# Shaping a minibinder against a BrnT family toxin

The starting design is a helical minibinder of 76 residues, and its target is a BrnT family toxin from the Microgenomates group.

Target: MGGLDQFWQKQLVSIMGFDWNEANQTKNYFKHAVSWQEVEEIFANQPLLILPDQQHSKNEIRYYALGRTNQNKQLLIVFTIRQNLIRVISARNQNKKERQTYAKI

Starting design: QRIRRRLKEEREERKERNFAILFSLLVNVEIQASSSKELYKFILKKLLKRFKKAKKFSPEVREQARRYLEMLKRRR

Predicted complex (target, then binder):
């Protein structure tokens, strides 16, 4: 692994899976009609855009992901990485501005 | 029994799904971040190690992984 010039990208390449628990596995389904399976799908489909949330990343980097499910639902996922696992904080459909950004990729 | 067979099938489907997700994630990180030779070498090393394990998965998953590796090598 190289230097520190792209630290957040190094965290992404170390990911080994997902950290699902009671709090985050069903929450987004009841709030936004987004299942945990749909969340995982966006990481396997293209295009996929991941950006750090530099404004809130003091102790633990948060990431925004724009992607799509196998049925072409366009999602925004907010997640952190803990112990090399993706910990999903929230998942919802993209809003208008996010869809415009996603369409340009 | 039928229930045990279904649980076994679900476990194997989950392993294949996890492979595809993680492989695609690494590919996407390299596509988005392609300026660092050190990161590229690290990502390629991880992808090649995972690709050796792909032989136990479906032909479709193996072929997609192969295409991603070829695409990444061409970008360099």
């Amino acid at each position: 692994m190289g230097g520190l010039d792209q630290f957040w990208q190094k965290q992404l390449v170390s990911i080994m899976g997902f950290d699902w628990n009671e709090a985050n596995q069903t929450k987004n389904y009841f709030k936004h009609a987004v299942s945990w399976q749909e969340v995982e799908e966006i990481f396997a489909n293209q295009p996929l855009l991941i950006l750090p949330d530099q404004q809130h990343s003091k102790n633990e980097i948060r990431y925004y992901a724009l992607g799509r499910t196998n049925q072409n639902k366009q999602l925004l996922i907010v997640f952190t990485i803990r112990q090399n696992l993706i910990r999903v904080i929230s998942a919802r459909n993209q809003n208008k501005k996010e869809r415009q950004t996603y369409a340009k990729i | 029994q039928r229930i045990r067979r279904r649980l076994k099938e679900e476990r194997e489907e989950r392993k294949e799904r996890n492979f595809a997700i993680l492989f695609s994630l690494l590919v996407n990180v390299e596509i988005q971040a392609s300026s660092s030779k050190e990161l590229y070498k690290f990502i390629l090393k991880k992808l090649l190690k995972r690709f050796k394990k792909a032989k136990k998965f479906s032909p479709e998953v193996r072929e997609q992984a192969r295409r991603y590796l070829e695409m990444l090598k061409r970008r360099r």

The binder's first helix does most of the work. At one end, its R14 and R17 form salt bridges with target E40. In the middle, its I21, L22, L25 and L26 cover a largely nonpolar stretch from target V13 to F18. Further along, its N28 and Q32 hydrogen-bond to target Q46 and the backbone of target I50. From the second helix, binder L39, F42 and I43 gather around target V13.

Every effect below comes from comparing modelled complexes, so structures and outcomes alike are computed, not measured. Mutations always name binder residues.

## Round 1: F42L

Q: Is F42L expected to increase affinity for the target?

A: Yes, a large increase is expected. Leucine keeps the contact with target V13, and the smaller side chain may let the helices settle better. Binder L25 now meets target F43, N28 bonds to that residue's backbone, and binder S36 bonds to target D5, although binder V29 leaves target V13. This design becomes the current lead.

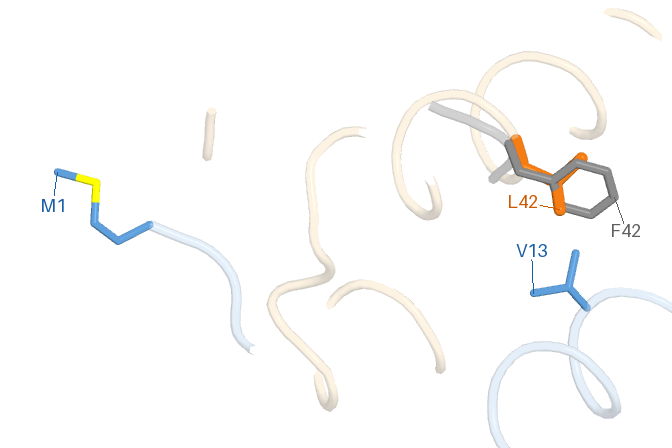
F42L beside target M1 and V13, with the old side chain gray, the new one orange and target residues blue. Only one of the repeated predictions is pictured each time, with dashes for its possible hydrogen bonds; the text follows the consensus of the predictions, so the two can differ.

## Round 2: S36D

Q: Does S36D give better predicted affinity than the current lead has?

A: No, about equal affinity. The loop serine hydrogen-bonds to target D5, whereas aspartate only grazes target Q6 and Q9. Binder L39 also shifts from target D5 to Q9, perhaps compensating. The serine stays.

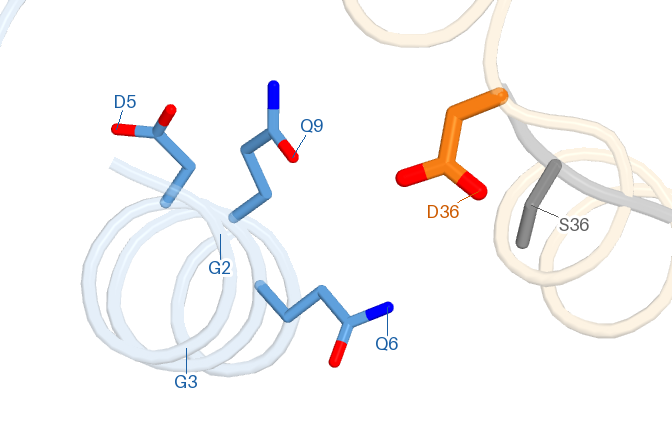
S36D with target D5, Q6 and Q9.

## Round 3: I43L

Q: How does I43L affect predicted binding?

A: Very unfavourably. Isoleucine rests against target V13, but with leucine the binder cannot be placed reliably. The two are isomers, so the position of the branch probably matters, for the contact or for the binder's own fold.

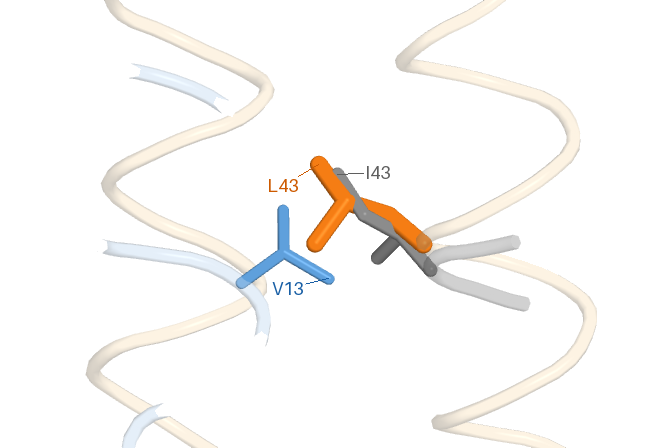
I43L beside target V13.

## Round 4: A33L, E38R and R50Q

Q: Suppose A33L, E38R and R50Q were present. Would the modelled binder be poorer?

A: Yes, poorer. Leucine reaches target W8 and Q9, where alanine hardly makes contact. However, E38R trades one like-charge neighbour, target D5, for another, target K10, and R50Q gives up a hydrogen bond to the backbone of target I15. We cannot assign the loss to any one mutation.

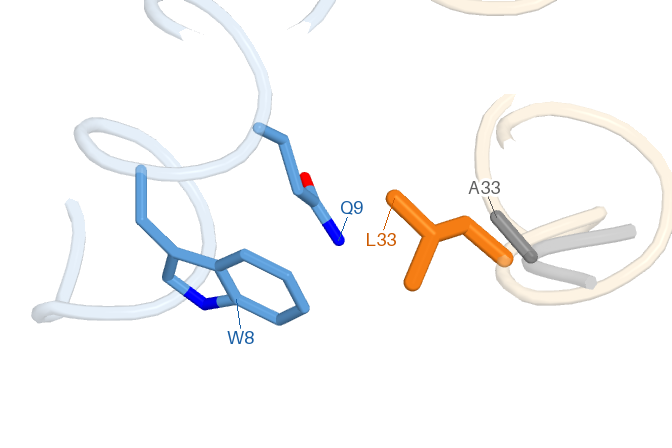
A33L with target W8 and Q9.

## Round 5: L39I

Q: Does L39I make the predicted association less stable?

A: Yes, less stable. Leucine lies against target D5 and bonds to it through the backbone. Isoleucine meets target K10 instead, and binder S36 also lets go of D5. Round 2 loses those contacts harmlessly, so a poorer fit of the β-branched side chain may be the cause.

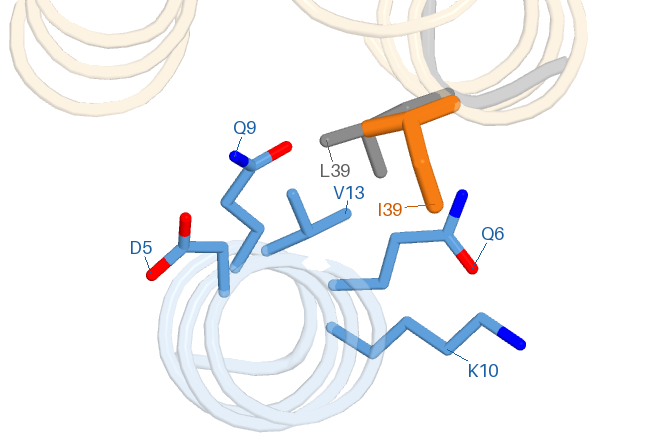
L39I among target D5, Q9, K10 and V13.

## Round 6: I31R

Q: Should we expect I31R to increase affinity?

A: No, a decrease is expected. Arginine hydrogen-bonds to target Q46, which isoleucine only brushes. But binder N28 loses its bonds to the backbone of target F43 and N45, and binder L25 leaves F43. New contacts from binder I21 and S24 apparently do not repay that disturbance.

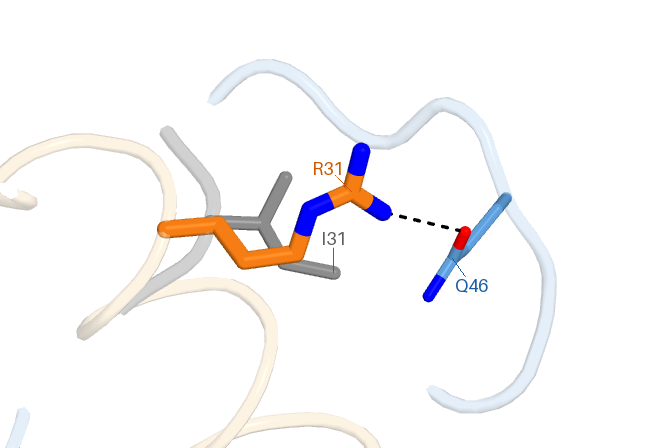
I31R beside target Q46.

## Round 7: L22K

Q: Does L22K give better predicted affinity than the current lead has?

A: No, far poorer affinity. Leucine covers target M16 and G17, while the lysine variant finds no dependable binding position. Burying a charge against this nonpolar patch is probably costly.

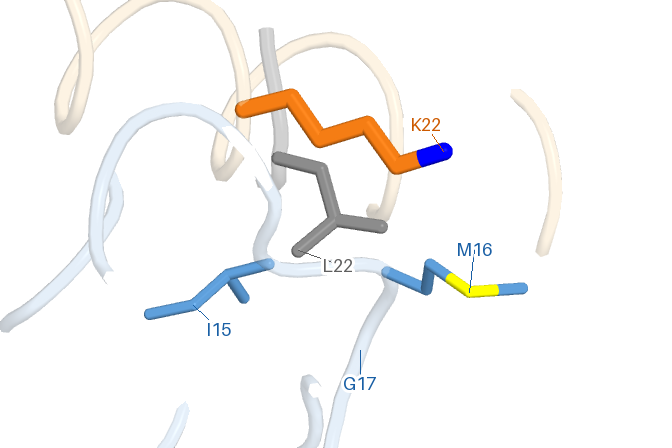
L22K with target I15, M16 and G17.

## Round 8: N28Q, E38R and R76E

Q: What do N28Q, E38R and R76E together do to predicted binding?

A: Binding suffers badly, and no trustworthy complex emerges. Binder N28 normally bonds to target Q46 and the backbone of target F43 and N45, a network that the longer glutamine might not fit. Binder E38 lies near target D5, and R76 has no lasting contact. N28Q is a natural suspect, but it is never tested alone.

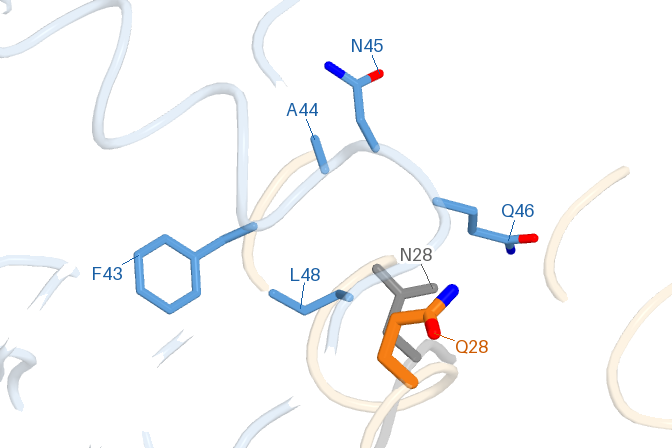
N28Q among target F43, N45, Q46 and L48.

## Round 9: R17M

Q: Suppose R17M were present. Would the modelled binder be poorer?

A: Yes, much poorer. Arginine forms a salt bridge with target E40 and bonds to the backbone of target Q37. Methionine lies against target E40 and E41 but can replace neither interaction, which likely explains the loss. Binder N28 also loses its bonds to the target backbone.

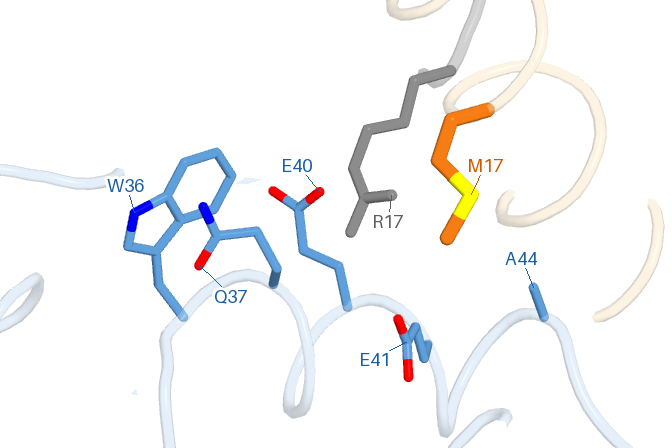
R17M with target Q37, E40 and E41.

## Round 10: R14A

Q: Does R14A make the predicted association less stable?

A: Yes, less stable. In the current lead R14 holds no steady target contact, and neither does alanine, so contacts do not explain this. Its salt bridge in the starting design suggests that positive charge near target E40 may still help.

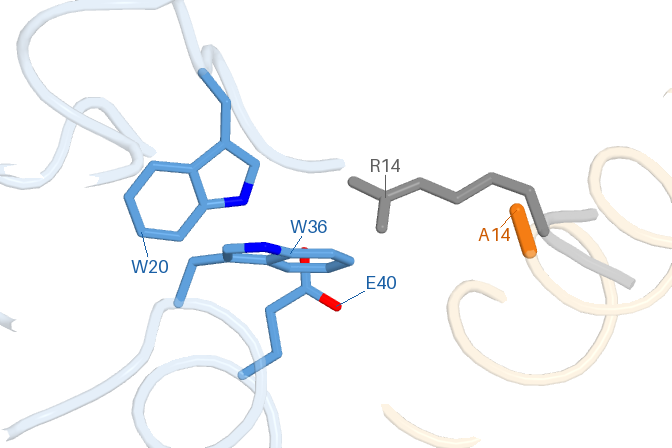
R14A near target W20, W36 and E40.

## Round 11: A33T

Q: Is A33T expected to increase affinity?

A: No, a decrease is expected. Threonine sits more firmly on target Q9 than alanine does, while binder S36 and L39 part from target D5. Since round 2 tolerates that separation, the contacts offer no clear explanation.

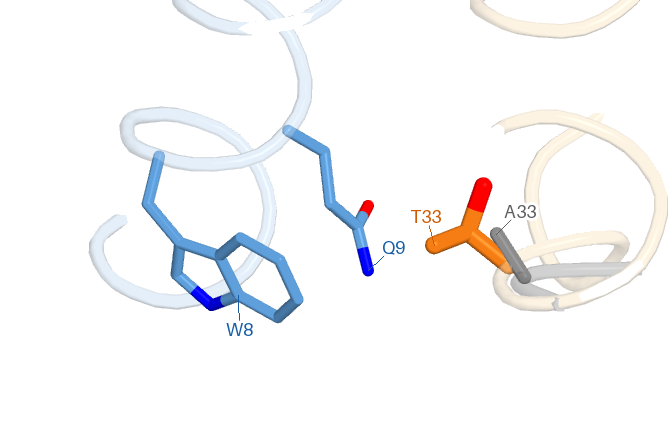
A33T with target W8 and Q9.

## Round 12: R17I

Q: Does R17I give better predicted affinity than the current lead has?

A: No, far poorer affinity. Isoleucine scarcely reaches target E40, and both the salt bridge and the bond to target Q37 disappear. With two nonpolar replacements faring badly, this position seems to need arginine's charge and hydrogen bonding.

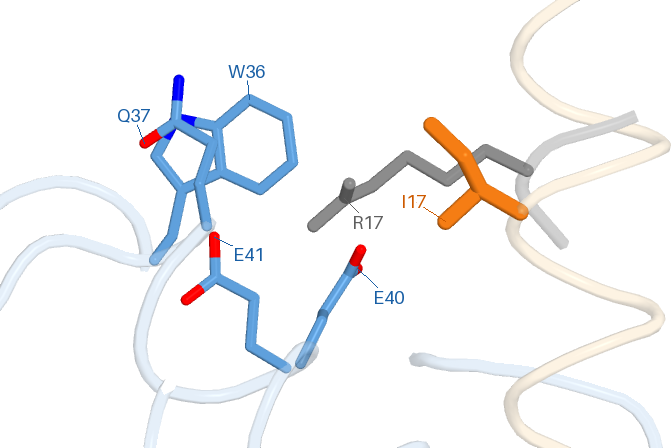
R17I with target Q37, E40 and E41.

## Round 13: S34Q

Q: How does S34Q affect predicted binding?

A: Very unfavourably. Serine just skims target G2, and glutamine holds no contact. Elsewhere, binder R17 loses its bond to target Q37, and binder L39 its bond to target D5. The local contacts cannot account for so large a drop, though the loop may need a small residue.

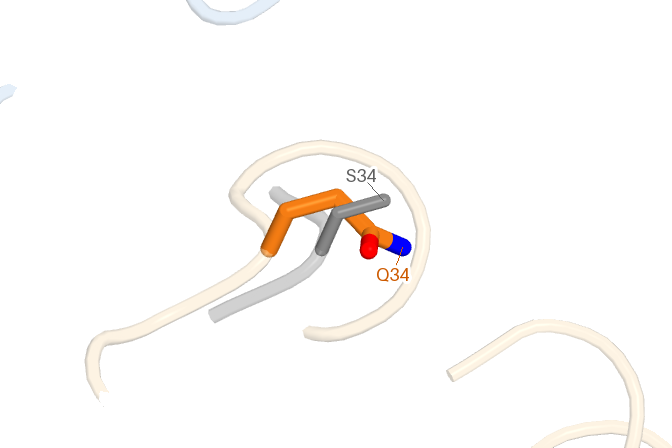
S34Q, with no target residue close enough to be drawn.

## Round 14: N18L, A33F and R66E

Q: Suppose N18L, A33F and R66E were present. Would the modelled binder be poorer?

A: No, better. Leucine meets target F18, where asparagine has no steady contact. Phenylalanine spans target W8, L12 and I50, well beyond alanine's reach. Position 66, in the third helix, has no steady contact either way. Added nonpolar burial is a plausible cause, though no single mutation can take the credit. All three enter the current lead.

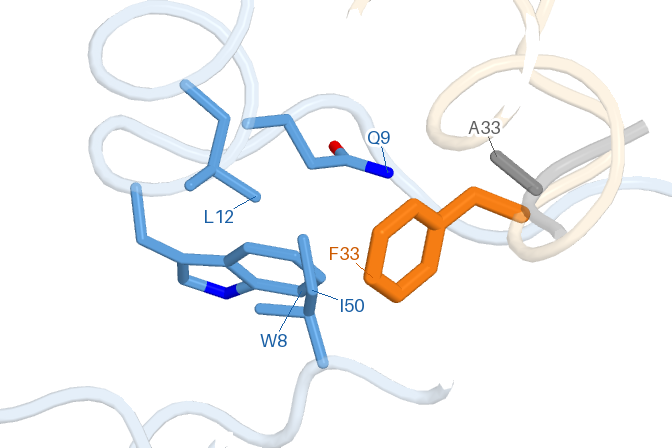
A33F among target W8, Q9, L12 and I50.

## Round 15: L18F, L26W and L39Q

Q: Do L18F, L26W and L39Q make the predicted association less stable?

A: Yes, far less stable, with no reliable placement of the binder. Before the change, L18 contacts target F18, L26 target V13, and L39 target Q9 and V13. Two larger rings may crowd the interface, and glutamine puts a polar group beside V13, but we cannot separate these effects.

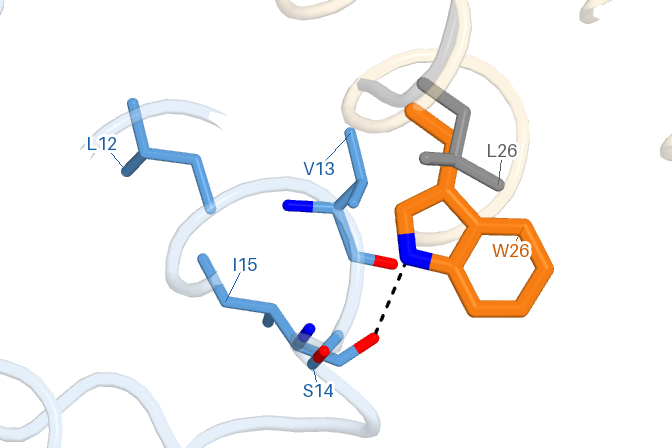
L26W with target L12, V13, S14 and I15.

## Round 16: L22F

Q: Should we expect L22F to increase affinity?

A: No, a decrease is expected. The ring adds target I15 and F18 to leucine's contacts with M16 and G17. Meanwhile, binder L25 leaves target F43, binder N28 loses target N45, and binder F33 leaves target I50. Taken with L22K, this suggests a site suited to a medium-sized nonpolar side chain.

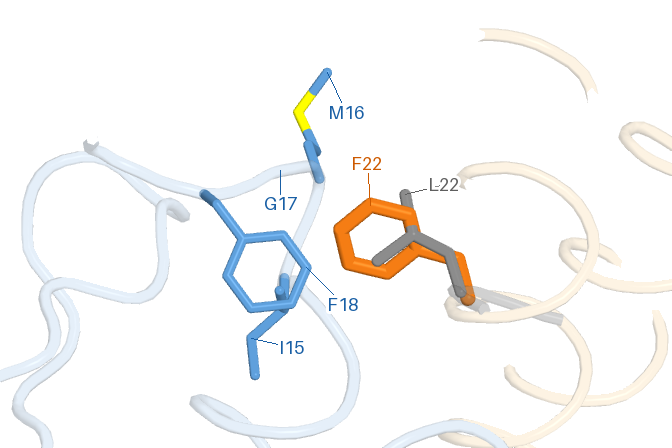
L22F with target I15, M16, G17 and F18.

## Round 17: S36D

Q: Does S36D give better predicted affinity than the current lead has?

A: Yes, better affinity. Aspartate gives up serine's bond to target D5 and only grazes target Q9, while binder Q32 and F33 lose their side-chain contact with target I50. These contacts do not explain the gain. The same mutation is neutral in round 2, so its effect apparently depends on the mutations adopted since. It is kept.

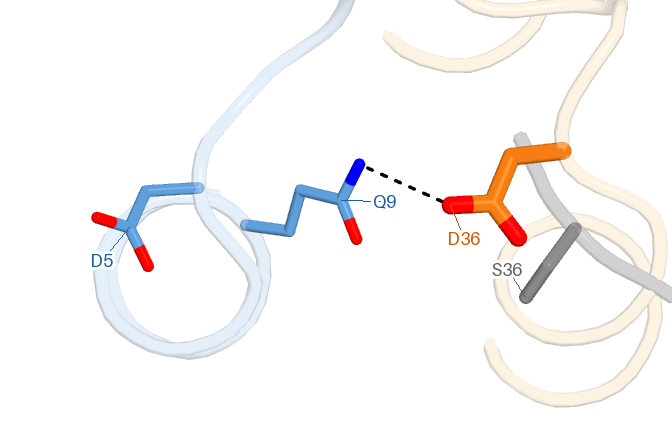
S36D with target D5 and Q9.

## What this target wants from a binder

The best design overall carries N18L, A33F, S36D, F42L and R66E. Its interface is modelled with confidence, and it is predicted to bind far better than the starting design.

Final design: QRIRRRLKEEREERKERLFAILFSLLVNVEIQFSSDKELYKLILKKLLKRFKKAKKFSPEVREQAERYLEMLKRRR

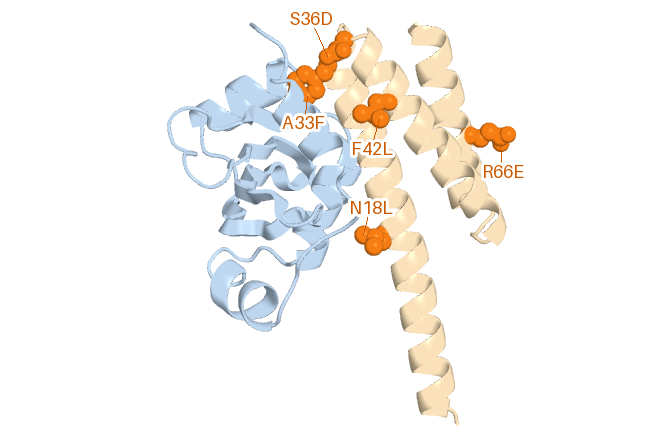
The final complex, with the target pale blue, the binder pale orange and side chains that differ from the start as orange spheres.

The predictions favor a nonpolar centre with polar anchors on either side. Binder L18, I21, L22, L25 and L26 cover the target from V13 to F18, with I21 and L25 also reaching target A44 and F43. Binder L39, L42 and I43 close around target V13. Shape matters here: leucine is preferred at 22, 39 and 42, and isoleucine at 43.

On one side, the predictions favor arginine at binder 14 and especially 17, facing target E40. On the other, binder N28 and Q32 supply hydrogen bonds to the target backbone. In the binder's loop, serine suits 34, and aspartate at 36 helps in the later background. Phenylalanine at 33 belongs to a beneficial trio, but is not among the final design's main contacts.

The predictions argue against charge or extra bulk at binder 22, nonpolar replacements at 17, and new contacts that come at the expense of the network around binder N28.